The starting design was a 68-residue helical minibinder that lay with its first helix along an ASCH domain-containing protein from Pseudomonadota.

Target sequence: MQERPILFSGPMVRALLDGSKTQTRRIVAQQPTNGWAFETPPAFGRITSPHPKKDRFGAFIRRGIGTDFPQVDLIPSPFGMPGDRLWVRETWRGVVAITPPGESTELAVARYVPDQQHCRRVEFQATQPRDSEPWRPSIHMPRWASRITLEVTDVRVERLNEISDTDAAAEGWPGFTDDNSLDSMAWFSELWDSLAPPVTDWQANPWVWVVEFKRVT

Starting design: QGNWSEEDEMIFQFLAEEFEQSLENFPGMEDELVEIMKKLVEENIEDPDLRESLKEYVEETGEEFRKR

Backbone model:
């Protein structure tokens, strides 16, 4: 069992916490090109022969099938394999004790990444009322500050548009609310396009990692 | 560090994940990937504190992957 970090935005963290989000789709950064392709259907495994990616787990890509020089490579899974864990990094801040000269000890938002032993509590932007104190980006969150751990139950590679209505709901669809009139598919496609560059937007229908998980903390 | 929005954080997370996937997919090319990402940060991030924070992340992450 291995443990890896994974980044989530505030709205997605809220969806993890309320139980509506049990899947996440992430772009395959290295979309197969230049004759490379995933198998049909995509297949996962490890390269066991001598290779720079020997013994890594991922999705196979192949080139030159049916020629004299077939090739295989692997796109490593950035999310591990079923049974592995993901610890969530989110926008955060530490609260520490300070003693200004000539004053009593007070609690304050750290303007740095504190040591665990000096951090009185961790606050998370996703679930904290707004105030004027600064936040730290998710990419700097240490493991000890993370509050959400996920267990991977499945990892797949799919075309983005293969998502079903059920899958789109599992991405964290809030339902029909005062703030959302879109069904799950429309909601997910708009969410994707709000973040993706045009070359990997909904219309481009890129390859994506599909990670299914359950929250273990 | 307080001048960036939730949308900016989502964009940075997207870029960070692409960078880490690239490091994983191209073992041995960490120095080249780090320099490319630092140039993108320098060219596209206006907030000087966030720019430096992201460049530090890129350098540290590249070094971590090189040691694997």
């Amino acid at each position: 069992m291995q443990e890896r970090p994974i980044l989530f935005s505030g709205p997605m963290v809220r969806a993890l916490l309320d139980g509506s989000k049990t899947q996440t789709r992430r772009i395959v950064a290295q979309q197969p090109t230049n004759g490379w392709a995933f198998e049909t259907p995509p297949a996962f495994g490890r390269i066991t022969s001598p290779h720079p990616k020997k013994d890594r787990f991922g999705a196979f890509i192949r080139r030159g099938i049916g020629t004299d020089f077939p090739q295989v490579d692997l796109i490593p899974s950035p999310f591990g394999m079923p049974g592995d864990r993901l610890w969530v990094r989110e926008t955060w801040r530490g609260v520490v004790a300070i003693t200004p000269p000539g004053e009593s000890t007070e609690l304050a938002v750290a303007r740095y990444v504190p040591d665990q032993q000096h951090c009185r509590r961790v606050e998370f932007q996703a679930t904290q009322p707004r105030d004027s104190e600064p936040w730290r980006p998710s990419i700097h969150m240490p493991r000890w500050a993370s509050r959400i751990t996920l267990e991977v139950t499945d990892v797949r590679v799919e075309r983005l548009n293969e998502i079903s209505d059920t899958d789109a709901a599992a991405e964290g669809w809030p339902g029909f609310t005062d703030d959302n009139s879109l069904d799950s598919m429309a909601w997910f496609s708009e969410l994707w396009d709000s973040l993706a560059p045009p070359v990997t937007d909904w219309q481009a229908n890129p390859w994506v990692w599909v990670v299914e998980f359950k929250r273990v903390t | 560090q307080g001048n960036w929005s939730e949308e900016d954080e989502m964009i940075f997370q997207f870029l960070a994940e692409e960078f880490e996937q690239s490091l994983e997919n191209f073992p041995g090319m960490e120095d080249e990937l780090v320099e490319i990402m630092k140039k993108l940060v320098e060219e596209n991030i206006e907030d000087p504190d966030l720019r430096e924070s992201l460049k530090e992340y890129v350098e540290e992450t590249g070094e971590e992957f090189r040691k694997r």

From helix 1, Met10, Gln13 and Phe14 met target residues including Leu7, Pro11, Ile27 and Pro197. Further along, binder Glu17 and Glu24 formed salt bridges with target Arg26 and Arg56, respectively, and binder Gln21 lay against target Ala29. Helix 3 reached target Ile139 and His140. All structures were generated by a model, and effects on binding were predicted from them, not measured. Substitutions always refer to the binder.

The p.Tyr57Arg mutant had greatly reduced predicted binding compared with the start. In helix 3, the tyrosine had rested on target Ile139. Arginine still reached Ile139, and neighbouring His140 too, but brought its positive charge close to target Arg89. Repulsion was a plausible cause, and the start remained the working design.

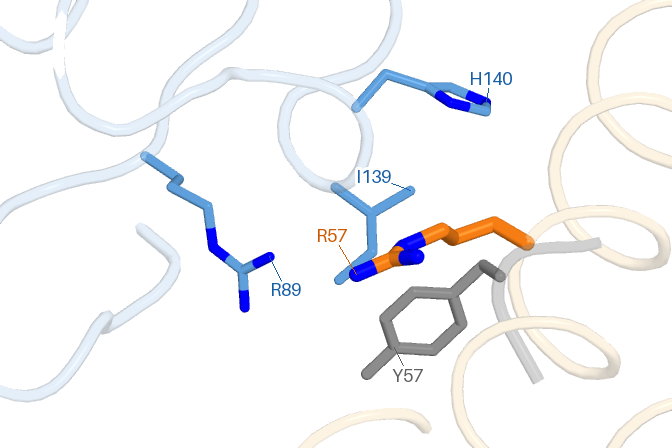
The p.Tyr57Arg site, with the old side chain in gray, the new one in orange, and target Arg89, Ile139 and His140 in blue. The close-ups each come from a single predicted structure, whose polar contacts are dashed; some don't hold up in repeat predictions, and the text doesn't count them.

Combining p.Glu24Trp with p.Ser53Leu reduced predicted binding. Tryptophan in helix 1 only grazed target Arg56, where glutamate had made a salt bridge. In helix 3, leucine exchanged the serine's hydrogen bond to target His140 for packing against target Pro137. Either lost polar interaction could have mattered, and neither substitution was kept.

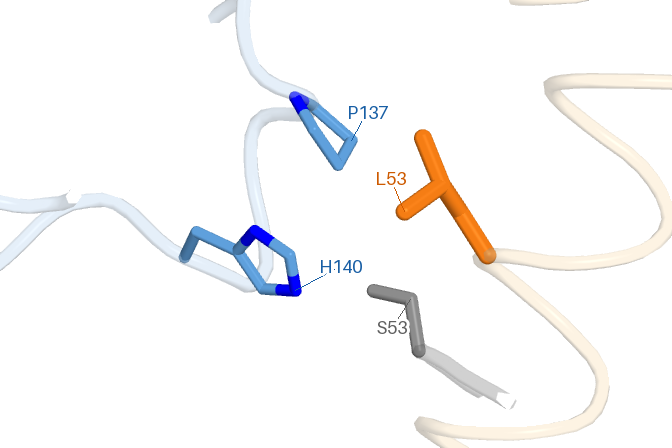
The p.Ser53Leu substitution beside target Pro137 and His140.

With p.Gln21Leu, predicted binding fell sharply. The glutamine had hydrogen-bonded to target Trp209 and the backbone of target Ile27 and Ala29, while packing against Ala29 and Pro78. Leucine's side chain cannot make such bonds, which suggested that this site needed a polar group. The mutant could not be placed reliably on the target, so its contacts were unknown.

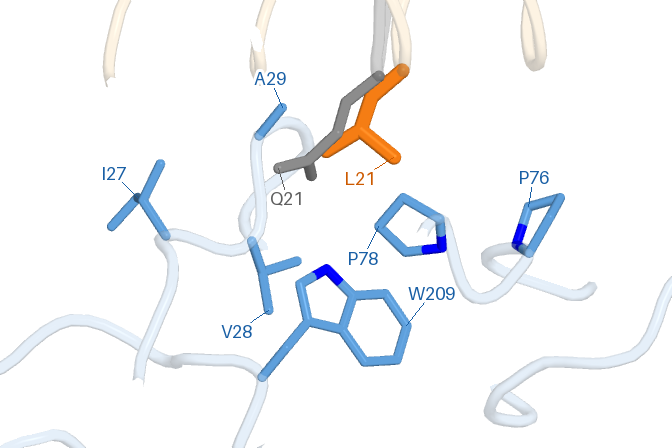
The p.Gln21Leu substitution among target Ile27, Ala29, Pro78 and Trp209.

The p.Glu9Ser substitution also greatly reduced predicted binding. This helix 1 glutamate had only brushed target Thr91 in the working design, yet the serine mutant had no dependable bound arrangement. So slight a contact did not explain so large a loss.

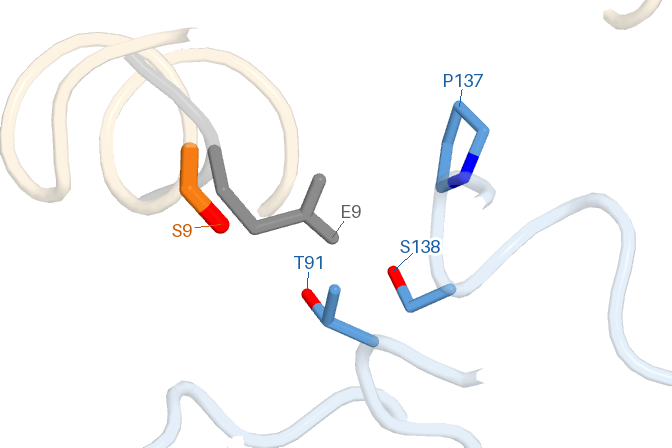
The p.Glu9Ser site with target Thr91, Pro137 and Ser138.

Predicted binding improved with p.Glu7Lys. The glutamate, early in helix 1, had made no lasting contact with the target, and lysine only skimmed target Ser194 and Leu195. Elsewhere, binder Gly2 gained a backbone hydrogen bond with target Trp135, while binder Gln13 lost its bonds to target Phe8 and Ser138. Reversing a charge on this acidic helix may have helped, though the contacts offered no clear reason. This mutant became the working design.

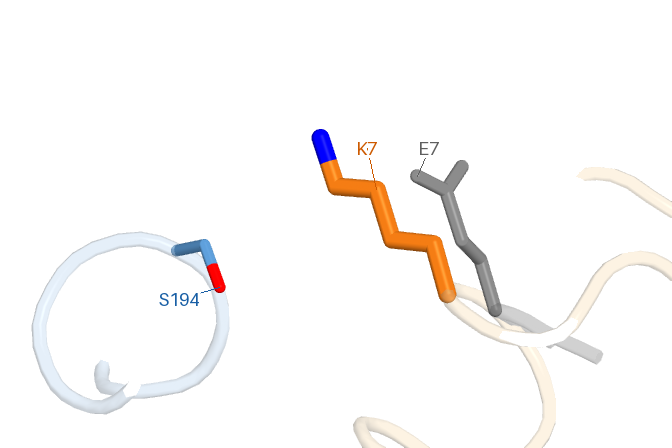
The p.Glu7Lys substitution near target Ser194.

Adding p.Glu18Leu improved predicted binding again. Midway along helix 1, glutamate had lain against target Ile27 and Ala29, whereas leucine touched just Ala29. An uncharged side chain probably suited this nonpolar patch better than a carboxylate, which is costly to withdraw from water. Binder Trp4 also gained contact with target Trp135, and binder Gln13 recovered its interactions with target Phe8. The working design now carried Lys7 and Leu18.

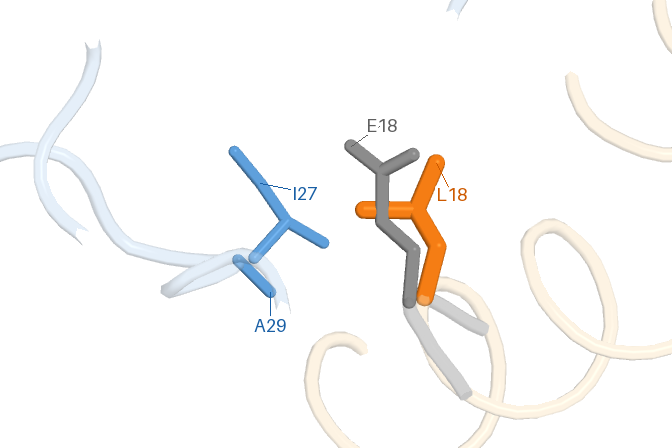
The p.Glu18Leu substitution alongside target Ile27 and Ala29.

The p.Glu17Gln mutant left predicted binding essentially unchanged. Glutamine gave up the salt bridge to target Arg26 but stayed against that residue and also reached target Phe79. The charge pair therefore seemed dispensable, or the new packing made up for it. The working design kept Glu17.

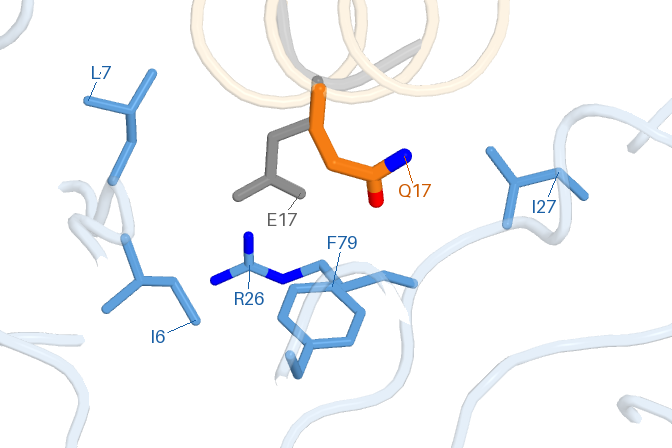
The p.Glu17Gln site with target Leu7, Arg26, Ile27 and Phe79.

Together, p.Phe14Ser and p.Glu17Ile greatly reduced predicted binding. In the working design, the phenylalanine had occupied a hydrophobic patch formed by target Ile27, Trp192, Leu195, Ala196 and Pro197, where serine made no persistent contact. Isoleucine remained against target Arg26 without a salt bridge. Lost ring packing, a wholly nonpolar neighbour for the arginine, or a less stable helix could each have contributed, and the pair did not separate these possibilities.

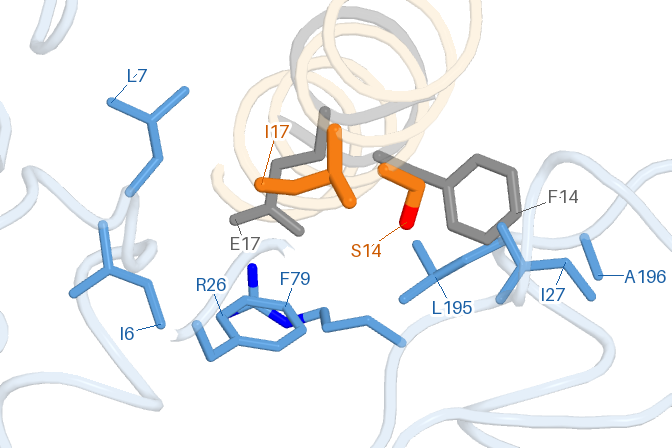
The p.Phe14Ser and p.Glu17Ile substitutions with target Arg26, Ile27, Phe79, Leu195 and Ala196.

For p.Glu17Tyr with p.Ser53Val, predicted binding stayed about the same. Tyrosine lost the salt bridge but spread over target Arg26, Ile27, Pro78 and Phe79 and hydrogen-bonded to the Ile27 backbone. Valine traded the bond to target His140 for packing on target Pro137 and Ile139. Meanwhile, binder Gln21 lost its hydrogen bonds to the target backbone. Gains and losses may have cancelled, and the pair was not carried forward.

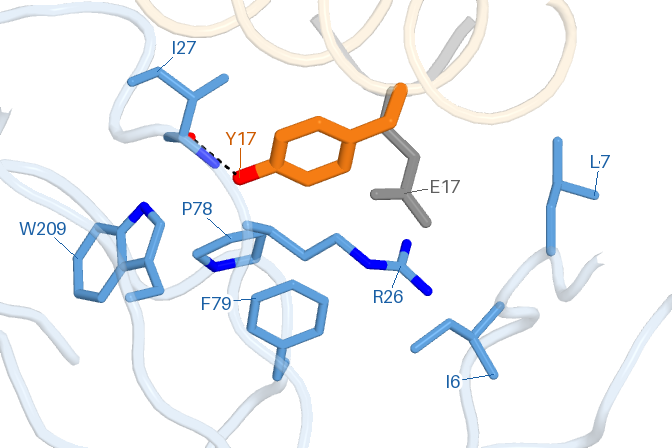
The p.Glu17Tyr substitution among target Arg26, Ile27, Pro78 and Phe79.

Introducing p.Glu9Tyr reduced predicted binding. By this stage the glutamate sat against target Ser9 and hydrogen-bonded to target Thr91 and the Gly10 backbone. Tyrosine kept a bond to Thr91 but otherwise engaged target Pro137 and Ser138. Binder Glu6 also lost its contact with target Pro11 and its salt bridge to target Arg14. Since both a small and a large hydroxyl-bearing residue had fared worse, position 9 seemed to favor glutamate's charge or shape.

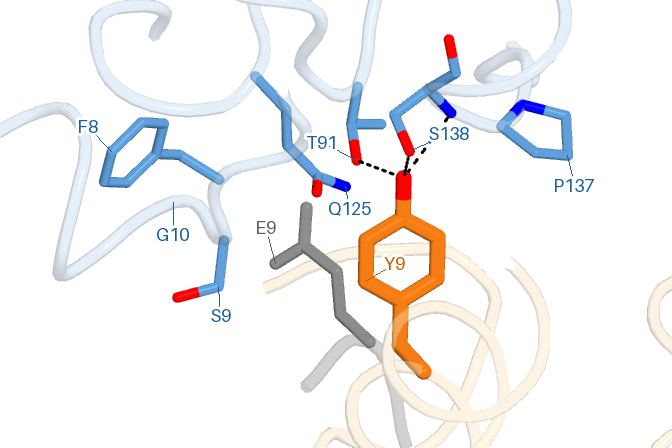
The p.Glu9Tyr site with target Ser9, Gly10, Thr91, Pro137 and Ser138.

The p.Gln21Glu substitution made no appreciable difference to predicted binding. Glutamate preserved the hydrogen bonds to target Trp209 and the Ala29 backbone, along with the packing on target Pro78, but lost the bond to the target Ile27 backbone. A similarly shaped hydrogen-bond acceptor was apparently enough. Gln21 stayed in the working design.

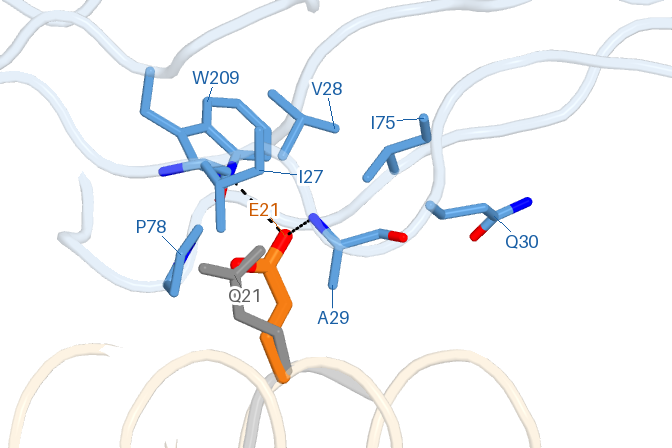
The p.Gln21Glu substitution with target Ile27, Ala29, Pro78 and Trp209.

Predicted binding was also about level for p.Phe14Thr. Threonine had no stable contact with the target, leaving the patch around target Trp192 and Leu195 without the phenylalanine ring. The contacts did not explain this tolerance, but it argued against blaming lost ring packing alone for the earlier p.Phe14Ser and p.Glu17Ile result. Phe14 was retained.

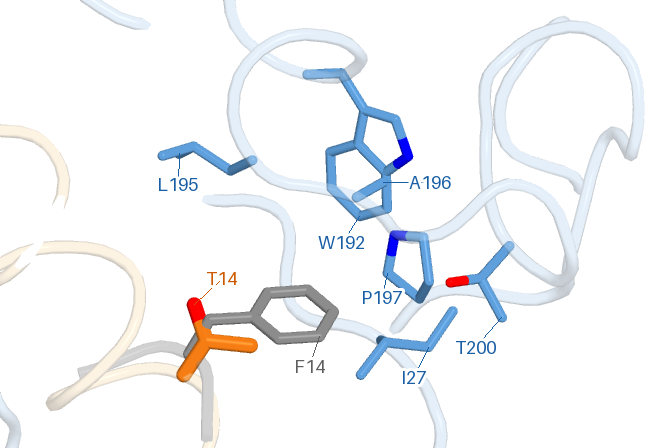
The p.Phe14Thr site with target Ile27, Trp192, Leu195, Ala196 and Pro197.

Pairing p.Gln13Asn with p.Asn44Arg improved predicted binding. The shorter amide at position 13 kept its contact with target Leu7 and its hydrogen bond to target Ser138, but let go of target Phe8 and Ser9. In helix 2, Asn44 had not engaged the target consistently, whereas arginine hydrogen-bonded to the backbone of target Leu195 and Ala196 and lay against Pro197. Arginine's reach and donor groups suit exposed backbone carbonyls, although neither substitution was tested alone. Both entered the working design.

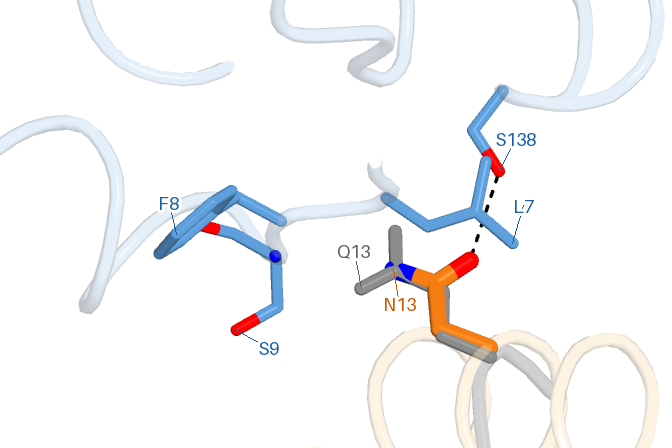
The p.Gln13Asn substitution beside target Leu7, Phe8, Ser9 and Ser138.

A large reduction in predicted binding followed p.Gln21Ile. Isoleucine removed the amide that had bonded to target Ile27, Ala29 and Trp209, and no trustworthy placement of the binder emerged. With leucine similarly damaging and glutamate tolerated, the likeliest reading was that this site required hydrogen-bonding ability.

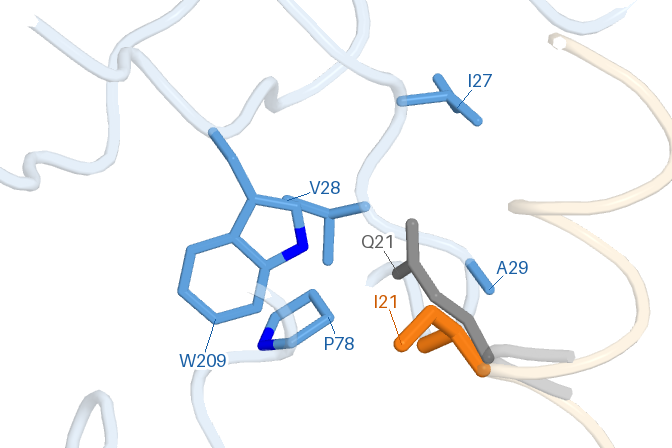
The p.Gln21Ile mutant laid onto the working design's pose, with target Ile27, Ala29, Pro78 and Trp209.

The mutant carrying p.Gly2Lys and p.Glu17Gln showed virtually unchanged predicted binding. In the N-terminal loop, lysine lost the backbone hydrogen bond that glycine had made with target Trp135 and found no regular partner. Glutamine replaced the salt bridge to target Arg26 with a hydrogen bond and touched target Leu7, in keeping with its earlier tolerance. Neither substitution was adopted.

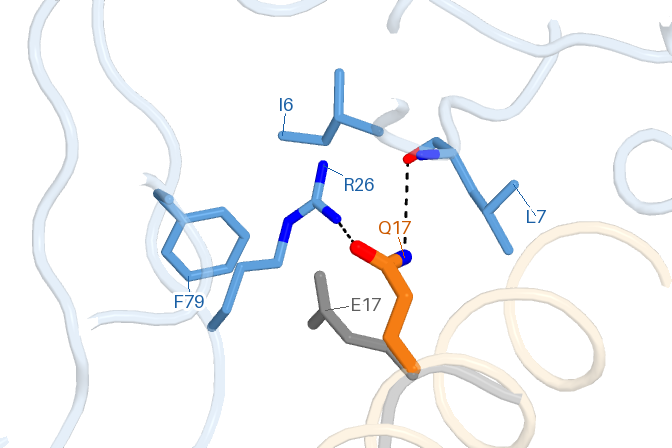
The p.Glu17Gln substitution near target Ile6, Leu7, Arg26 and Phe79.

The best design overall carried p.Glu7Lys, p.Gln13Asn, p.Glu18Leu and p.Asn44Arg. Its predicted binding was greatly improved over the start, and its interface was modelled with confidence.

Final design: QGNWSEKDEMIFNFLAELFEQSLENFPGMEDELVEIMKKLVEERIEDPDLRESLKEYVEETGEEFRKR

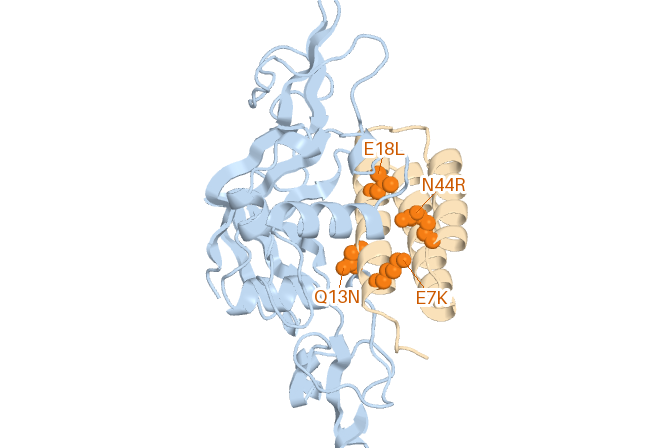
The whole final complex, with the target in pale blue, the binder in pale orange, and side chains that differ from the start as orange spheres.

Against this target, the predictions favored an interface carried by binder helix 1, with glutamate at position 9 near target Gly10 and Thr91, and glutamine or glutamate at 21 bonding to target Ala29 and Trp209. They preferred leucine to glutamate at 18, beside target Ala29, and lysine to glutamate at 7. Asparagine at 13 and arginine at 44 were favored as a pair, with helix 2 reaching the target backbone at Leu195 and Ala196. On helix 3, tyrosine at 57 suited target Ile139. Binder positions 14 and 17 were more permissive than their contacts suggested, accepting threonine and glutamine, respectively.

The predictions argued against aliphatic residues at binder position 21, serine or tyrosine at 9, and arginine at 57 near target Arg89. They also disfavored combining binder Ser14 with Ile17, or Trp24 with Leu53.